# Side-chain substitutions at a nanobody interface with a Phd/YefM family antitoxin

A surface that mixes exposed hydrocarbon with charged groups poses a chemical problem: a binder must cover the nonpolar patches without stripping water from charges it cannot pair. The target here was a Phd/YefM family antitoxin from a type II toxin-antitoxin system, possibly a single domain of it. Its site combined strands, loops and helices, with aliphatic residues lying among lysines and arginines.

Target sequence: MKITQTRVKQYNSTYKTVISVDGIPICITRSNKRASDIVSYLSGYEVEINDGKLKKQLDKIRVGK

Starting nanobody (VHH) sequence: QVQLVQSGGGLVQAGGSLRLSCAASVRLSDILEMGWYRQAPGKQRELVADIYGFGGTDYADSGKGRFTISRDNAKNTVYLQMNRLKPEDTAVYYCHALPIENMREYAWGQGTQVTVSS

A model of the two together, with the target as the first chain:
Amino acid sequence: MKITQTRVKQYNSTYKTVISVDGIPICITRSNKRASDIVSYLSGYEVEINDGKLKKQLDKIRVGK
Amino acid sequence: QVQLVQSGGGLVQAGGSLRLSCAASVRLSDILEMGWYRQAPGKQRELVADIYGFGGTDYADSGKGRFTISRDNAKNTVYLQMNRLKPEDTAVYYCHALPIENMREYAWGQGTQVTVSS
């Protein structure tokens, strides 16, 4: 599983981060901390994901690995 | 390139409700993020709500508790339900989307006027 991060410029010149797995974009967030937590969670570390819908999506990716 | 077609705006009295629609030219599963910005006369365009491909949502404080963003994947459409509208909600509302195929730039809808009279 290869996890990558890509920055996307917003209308107001701020950035969001896109998380991709094996070249496929899976989610986007405006929080650098949330992006880091998602990457760590997908990599198998014990990290709390506070959004239940996001966690369900990430668990599908972890389990299908 | 993704096309976004908006509908559902108009004039409503304070306390009323409106539902805005934004139909995409691609499947919503091919879109990482959709959402709404608004712009009142003389003000900067500001975030209203975002909905993500995984189904999560973010809301700006100005509409939190009154506005609900949702989607219908079968219709490739995202909705903004606006309840208990106030005159300060008067603005042009713009739908936006970030497609998976081009993550460098957002697509934008044409804008729809929402006017809330007191």
């Amino acid at each position: 599983m290869k996890i990558t991060q890509t920055r996307v410029k917003q209308y107001n010149s701020t950035y969001k981060t896109v998380i991709s797995v094996d070249g496929i974009p899976i989610c986007i967030t405006r929080s650098n901390k949330r992006a880091s937590d998602i990457v760590s969670y997908l990599s198998g570390y014990e990290v709390e994901i506070n959004d239940g819908k996001l966690k369900k999506q990430l668990d599908k990716i972890r389990v299908g690995k | 390139q993704v096309q976004l077609v908006q509908s559902g705006g108009g004039l409503v009295q304070a306390g009323g409700s409106l539902r805005l629609s934004c139909a995409a030219s691609v499947r919503l599963s091919d879109i990482l993020e959709m959402g709404w910005y608004r712009q009142a006369p003389g003000k900067q365009r500001e975030l209203v709500a975002d909905i993500y491909g995984f189904g999560g949502t973010d809301y700006a404080d100005s509409g939190k508790g009154r506005f609900t963003i949702s989607r219908d994947n079968a219709k490739n459409t995202v909705y903004l339900q606006m309840n208990r509208l106030k005159p300060e909600d008067t603005a042009v509302y713009y739908c936006h989307a970030l497609p998976i195929e081009n993550m460098r730039e957002y697509a934008w809808g044409q804008g729809t006027q929402v006017t809330v009279s007191s």

All structures and effects on binding described here were computed by structure prediction, not measured at the bench. Each variant was made from, and compared with, the best design so far, termed the parent. Numbering runs sequentially along each chain and follows no antibody scheme. Substitutions were always in the binder, and the antitoxin's residues are marked as target residues.

## CDR3 beside target Gln10

The first variant changed Tyr106 to Gln. This CDR3 tyrosine lay against target Gln10, a strand residue, and hydrogen bonded to it. Predicted affinity fell, and no reliable pose emerged. Glutamine can also form hydrogen bonds, which suggested that this ability alone could not replace the ring's nonpolar surface.

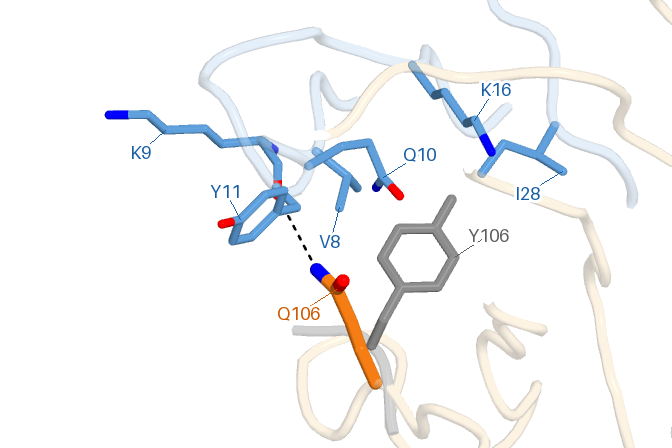
Tyr106 to Gln near target Gln10 and Tyr11, with the old side chain gray, the new one orange and target residues blue. Throughout, dashed lines are the polar contacts of just the one model drawn; some don't hold up in repeat predictions, and the text doesn't count them.

Tyr106 to Thr placed a short hydroxyl-bearing side chain at the same contact with target Gln10. This variant also ranked worse and could not be positioned with confidence. Threonine probably lacked the reach to cover the target strand.

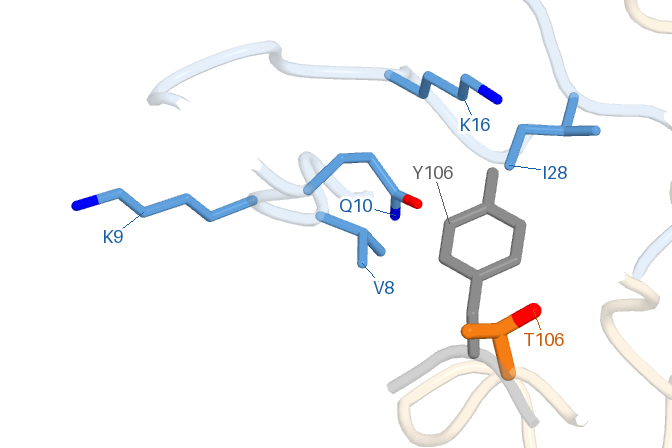
Tyr106 to Thr, with target Val8, Gln10 and Lys16.

## CDR1 and CDR2 across the target strands

Leu32 to Phe was combined with Asp50 to Leu. In CDR1, Leu32 rested on target Val18, Pro25, Ile26 and Cys27, while Asp50 in CDR2 formed salt bridges with target Lys16 and Arg30. The result was a predicted loss, with an uncertain binding mode. Crowding by the ring or removal of the charge could each have been responsible.

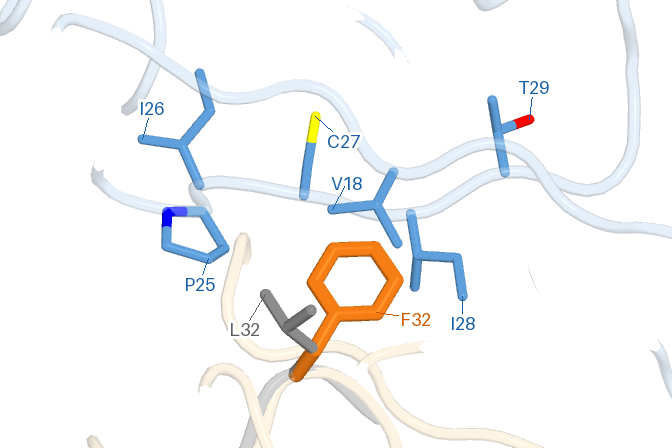
Leu32 to Phe, laid onto the parent's pose, with target Val18, Pro25, Ile26 and Cys27.

Asp50 to Thr altered only the partner of target Lys16 and Arg30. Predicted affinity dropped, and the complex had no dependable pose. A neutral hydroxyl was apparently a poor replacement for a carboxylate between positive charges.

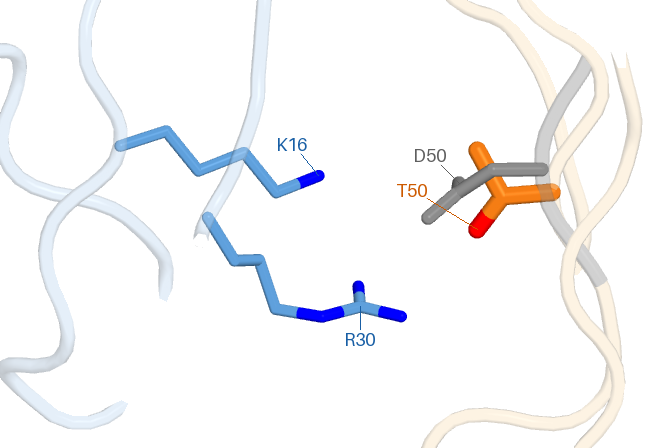
Asp50 to Thr beside target Lys16 and Arg30.

Gly53 to Leu added a side chain at a CDR2 position with no persistent target contact. The ranking was essentially unchanged, and the parent was retained. The leucine found no steady partner either, and neighbouring binder Phe54 lost contact with target Cys27 and Leu54. The position seemed to tolerate bulk without profiting from it here.

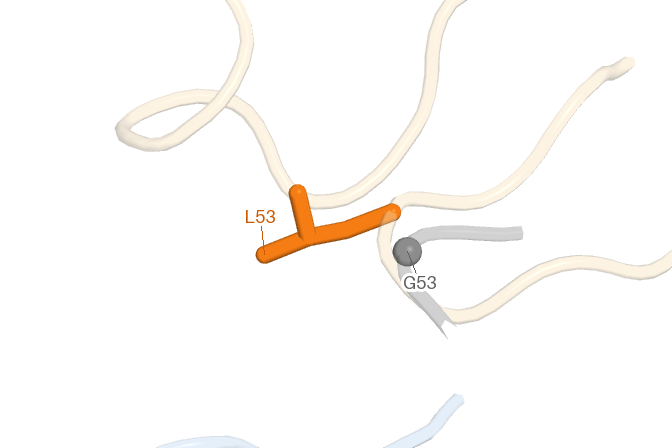
Gly53 to Leu, with no target residue near enough to be drawn.

The next variant carried Glu33 to Asp, Asp50 to Glu and Tyr106 to Asp. Glu33 in CDR1 lay along target Lys16 and formed a salt bridge with it, Asp50 paired with target Lys16 and Arg30, and Tyr106 contacted target Gln10. It ranked worse, and its placement was unresolved. The acid exchanges kept charge but altered reach, which may have mattered, although losing the tyrosine could have been sufficient.

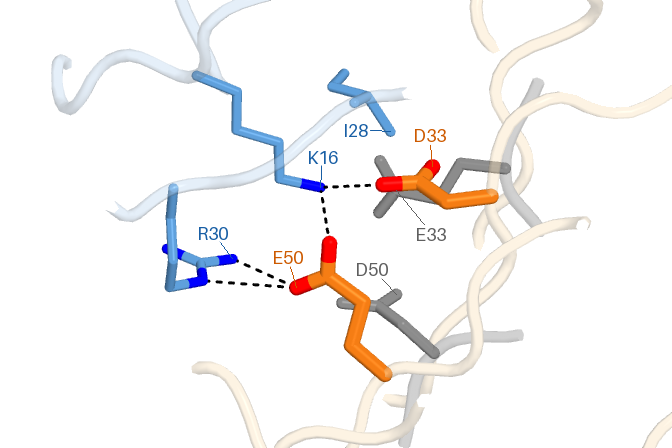
Glu33 to Asp and Asp50 to Glu, with target Lys16, Ile28 and Arg30.

## CDR2 near the target helices, and the flanking CDR3 contacts

Gly56 to Asn modified a CDR2 residue that only grazed target Asp51 and Lys53. Predicted affinity held about level, so the substitution was not kept. Asparagine brushed the same residues and target Arg34, while binder Leu32 lost contact with target Ile26. The amide probably remained too peripheral to contribute.

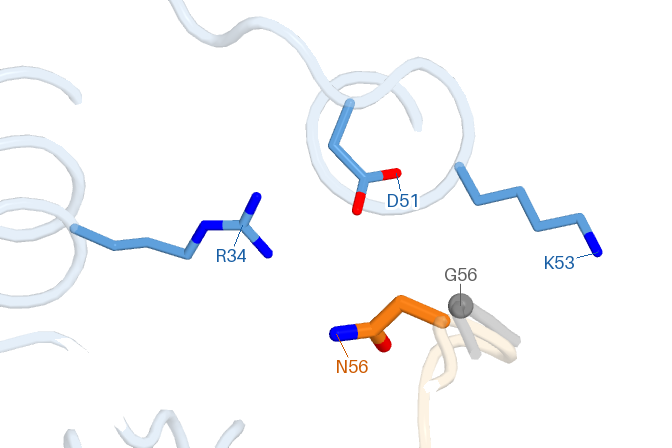
Gly56 to Asn near target Arg34, Asp51 and Lys53.

Phe54 to Gly was paired with Tyr106 to Lys. The phenylalanine sat between target Cys27 on a strand and target Leu54 and Gln57 on a helix, and the tyrosine covered target Gln10. A predicted loss followed, without a trustworthy pose. Glycine would leave the nonpolar patch uncovered, and lysine would add positive charge near target Lys16, but these effects could not be separated.

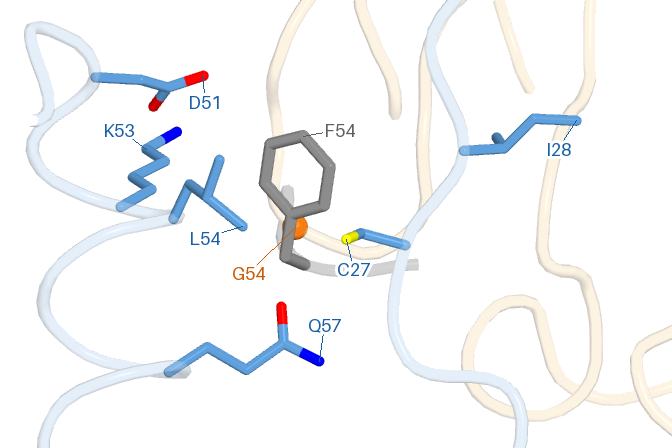
Phe54 to Gly, with target Cys27, Leu54 and Gln57.

Asp58 to Ser removed the CDR2 carboxylate that formed a salt bridge with target Arg30, a loop residue. The variant ranked below the parent and yielded no convincing complex. Serine is polar but uncharged, so the ion pair itself appeared to matter.

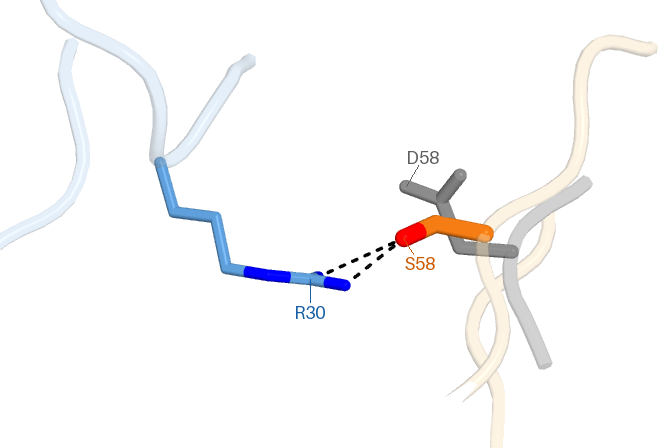
Asp58 to Ser beside target Arg30.

Tyr52 to Lys, Gly56 to Gln and Leu98 to Val were introduced together. Tyr52 leaned on target Ile28, Gly56 skimmed target Asp51 and Lys53, and Leu98 in CDR3 met target Val8. Predicted affinity declined, and the pose was uncertain. Repulsion between the new lysine and target Lys16 or Arg30 was plausible, though no substitution was isolated.

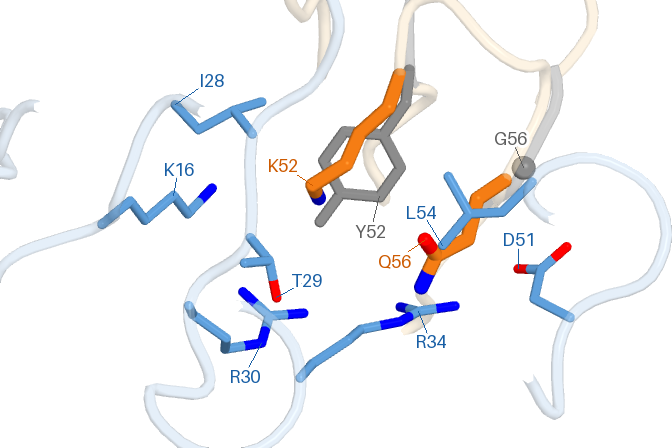
Tyr52 to Lys and Gly56 to Gln, laid onto the parent's pose, with target Lys16, Ile28, Arg30 and Asp51.

Ile100 to Phe enlarged the CDR3 residue resting on target Pro25. The outcome was a predicted loss, with no well-defined pose. Because both side chains are hydrophobic, the size or flat shape of the ring was the likelier obstacle.

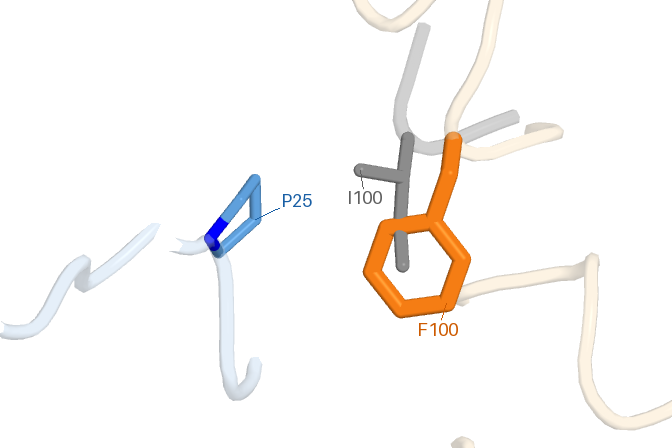
Ile100 to Phe next to target Pro25.

Another variant combined Tyr52 to Glu, Gly53 to Leu and Phe54 to Leu. Tyr52 contacted target Ile28, Gly53 had no stable partner, and Phe54 touched target Cys27, Leu54 and Gln57. Predicted affinity rose, and this variant became the parent. Glu52 and binder Leu54 preserved their predecessors' contacts, and Leu53 now reached target Ile26. Binder Leu32 shifted from target Pro25 and Ile26 to Ile28, while Leu98 loosened from target Val8.

Leu53 had made little difference alone, so the gain evidently required at least one accompanying substitution. A leucine at position 54 may have let the loop settle differently, and the added acid may have suited the basic surroundings, although Glu52 formed no salt bridge.

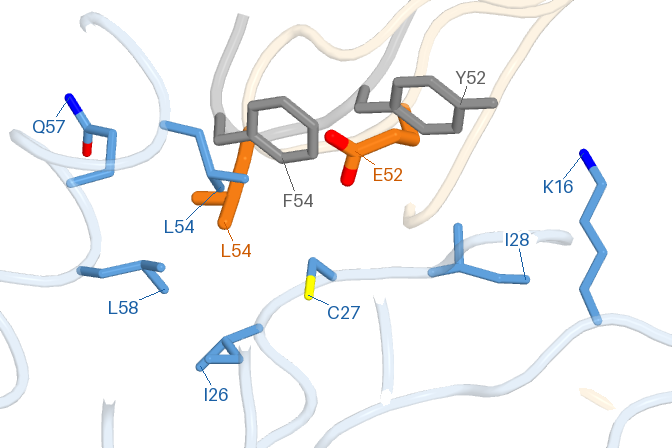
Phe54 to Leu and Tyr52 to Glu, with target Lys16, Ile26, Cys27, Ile28, Leu54 and Gln57.

## The aliphatic contacts and the polar rim

Leu98 to Ile and Ile100 to Leu exchanged isomers in CDR3. Leu98 by then made only glancing contact with target Val8 and Ile28, whereas Ile100 still lay on target Pro25. The pair gave a predicted gain and was carried forward. Leu100 stayed on the proline, and Ile98 lightly touched target Gln10, Lys16 and Ile28.

Elsewhere, framework Leu47 met target Arg30, binder Leu54 reached target Ile26, and binder Thr57 made a backbone hydrogen bond with target Arg34. Contacts of binder Tyr37 with target Tyr11 and of Glu52 with target Ile28 were lost. Altered branching may have reseated the nanobody, but neither substitution could be credited alone.

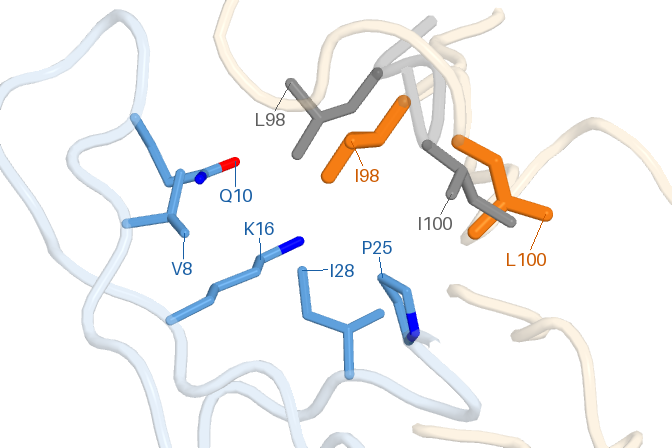
Leu98 to Ile and Ile100 to Leu, with target Val8, Gln10, Pro25 and Ile28.

Leu53 to Met and Leu54 to Trp were then combined in CDR2. Both leucines touched target Ile26, and binder Leu54 also contacted target Cys27, Leu54 and Gln57. Predicted affinity fell sharply, and no credible pose remained. The indole was probably too large for the space between strand and helix, though the methionine may have contributed.

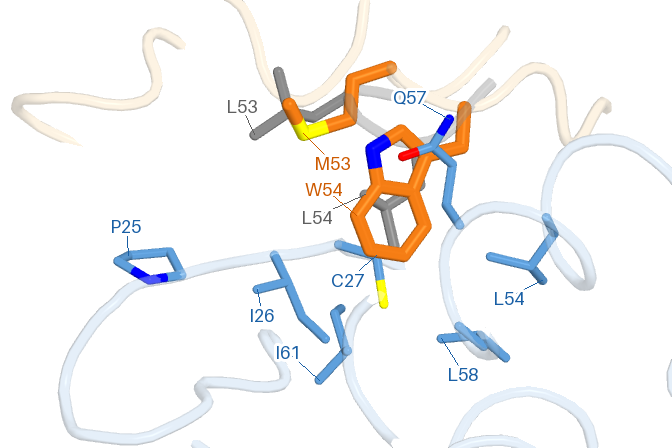
Leu54 to Trp and Leu53 to Met, with target Ile26, Cys27, Leu54, Leu58 and Ile61.

Tyr106 to Met replaced a ring that now lay against target Gln10 and Tyr11, without its original hydrogen bond. The variant ranked better and became the parent. Methionine only skirted target Gln10, Tyr11 and Lys16, so its own contacts did not explain the gain. However, framework Tyr37 regained target Tyr11, and binder Leu54 reached target Leu58. A flexible nonpolar chain may have allowed closer seating while keeping hydrophobic bulk that the polar replacements lacked, although those were tested in a different parent.

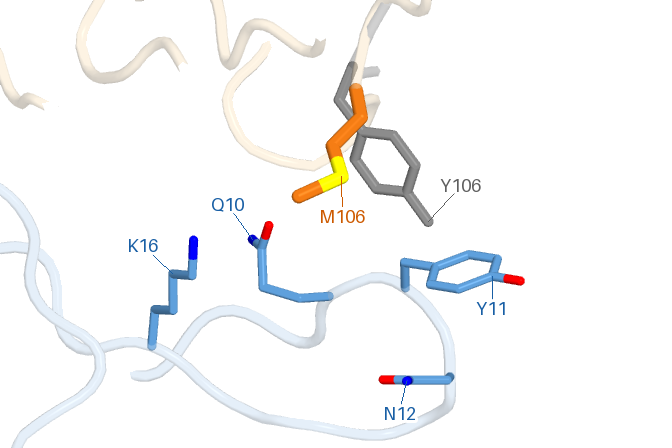
Tyr106 to Met, with target Gln10, Tyr11, Asn12 and Lys16.

Gly56 to Pro was made together with Ile98 to Trp. The glycine lay at the fringe of target Arg34, Asp51 and Leu54, and the isoleucine at that of target Gln10, Lys16 and Ile28. A large predicted loss resulted, and the binder could not be reliably placed. Proline may have distorted CDR2, or tryptophan may have overfilled its space, since light contact need not mean spare room.

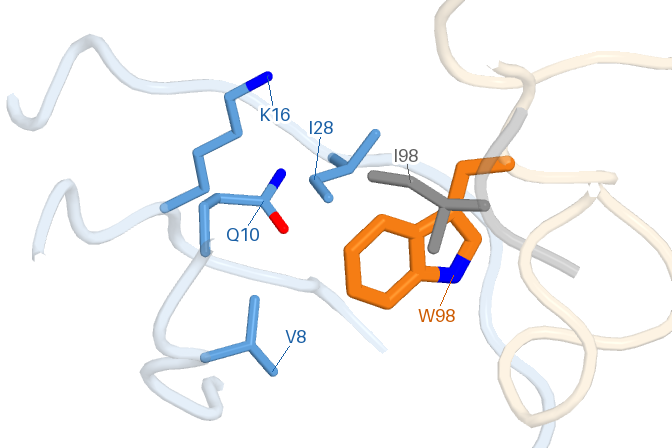
Ile98 to Trp, with target Val8, Gln10, Lys16 and Ile28.

Asp58 to Ala removed a side chain that both lay against target Arg30 and paired with its charge. This variant ranked far worse. Alanine kept no lasting target contact, the salt bridge from binder Asp50 to target Lys16 disappeared, and Tyr37 left target Tyr11. A new backbone hydrogen bond between binder Met103 and target Gln10 did not compensate. Taken with the serine variant, this suggested that Asp58 helped anchor the wider interface.

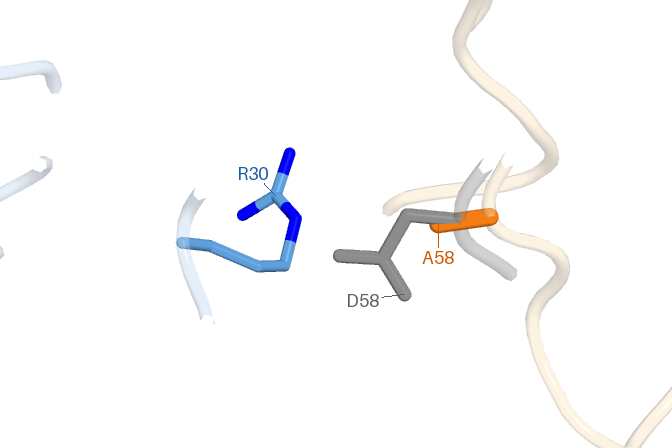
Asp58 to Ala beside target Arg30.

## The interface as a whole

The best design carried Tyr52 to Glu, Gly53 to Leu, Phe54 to Leu, Leu98 to Ile, Ile100 to Leu and Tyr106 to Met. It ranked far better than the starting nanobody, and its predicted interface was of moderate confidence.

Final sequence: QVQLVQSGGGLVQAGGSLRLSCAASVRLSDILEMGWYRQAPGKQRELVADIELLGGTDYADSGKGRFTISRDNAKNTVYLQMNRLKPEDTAVYYCHAIPLENMREMAWGQGTQVTVSS

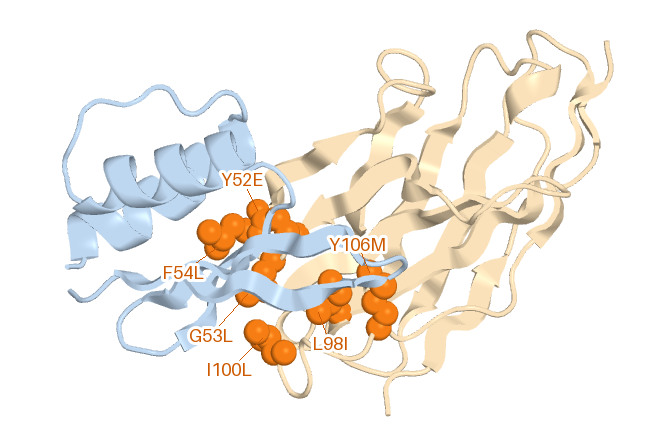
The final complex, with the target pale blue, the binder pale orange and side chains that differ from the start as orange spheres.

The predictions favored acids facing the target's basic residues: Asp58 at target Arg30, and Asp50 and Glu33 at target Lys16. Single substitutions supported the importance of both aspartates, whereas Glu33 was never changed alone.

They also favored medium-sized nonpolar side chains over the hydrophobic surface. Binder Leu54 spanned target Ile26, Cys27, Leu54, Gln57, Leu58 and Ile61, with binder Leu53 alongside on target Ile26. Leu32 covered target Val18, Cys27 and Ile28, while Leu100 and Met103 met target Pro25. Framework Tyr37 and Trp108 contacted target Tyr11, Leu47 lay on target Arg30, and methionine was preferred at position 106.

The substitutions to avoid, by these predictions, were neutral residues at binder positions 50 and 58, glutamine or threonine at 106, and phenylalanine at 100. Tryptophan at 54 or 98, phenylalanine at 32, proline at 56 and added lysines were also suspect, though each was tested only in combination.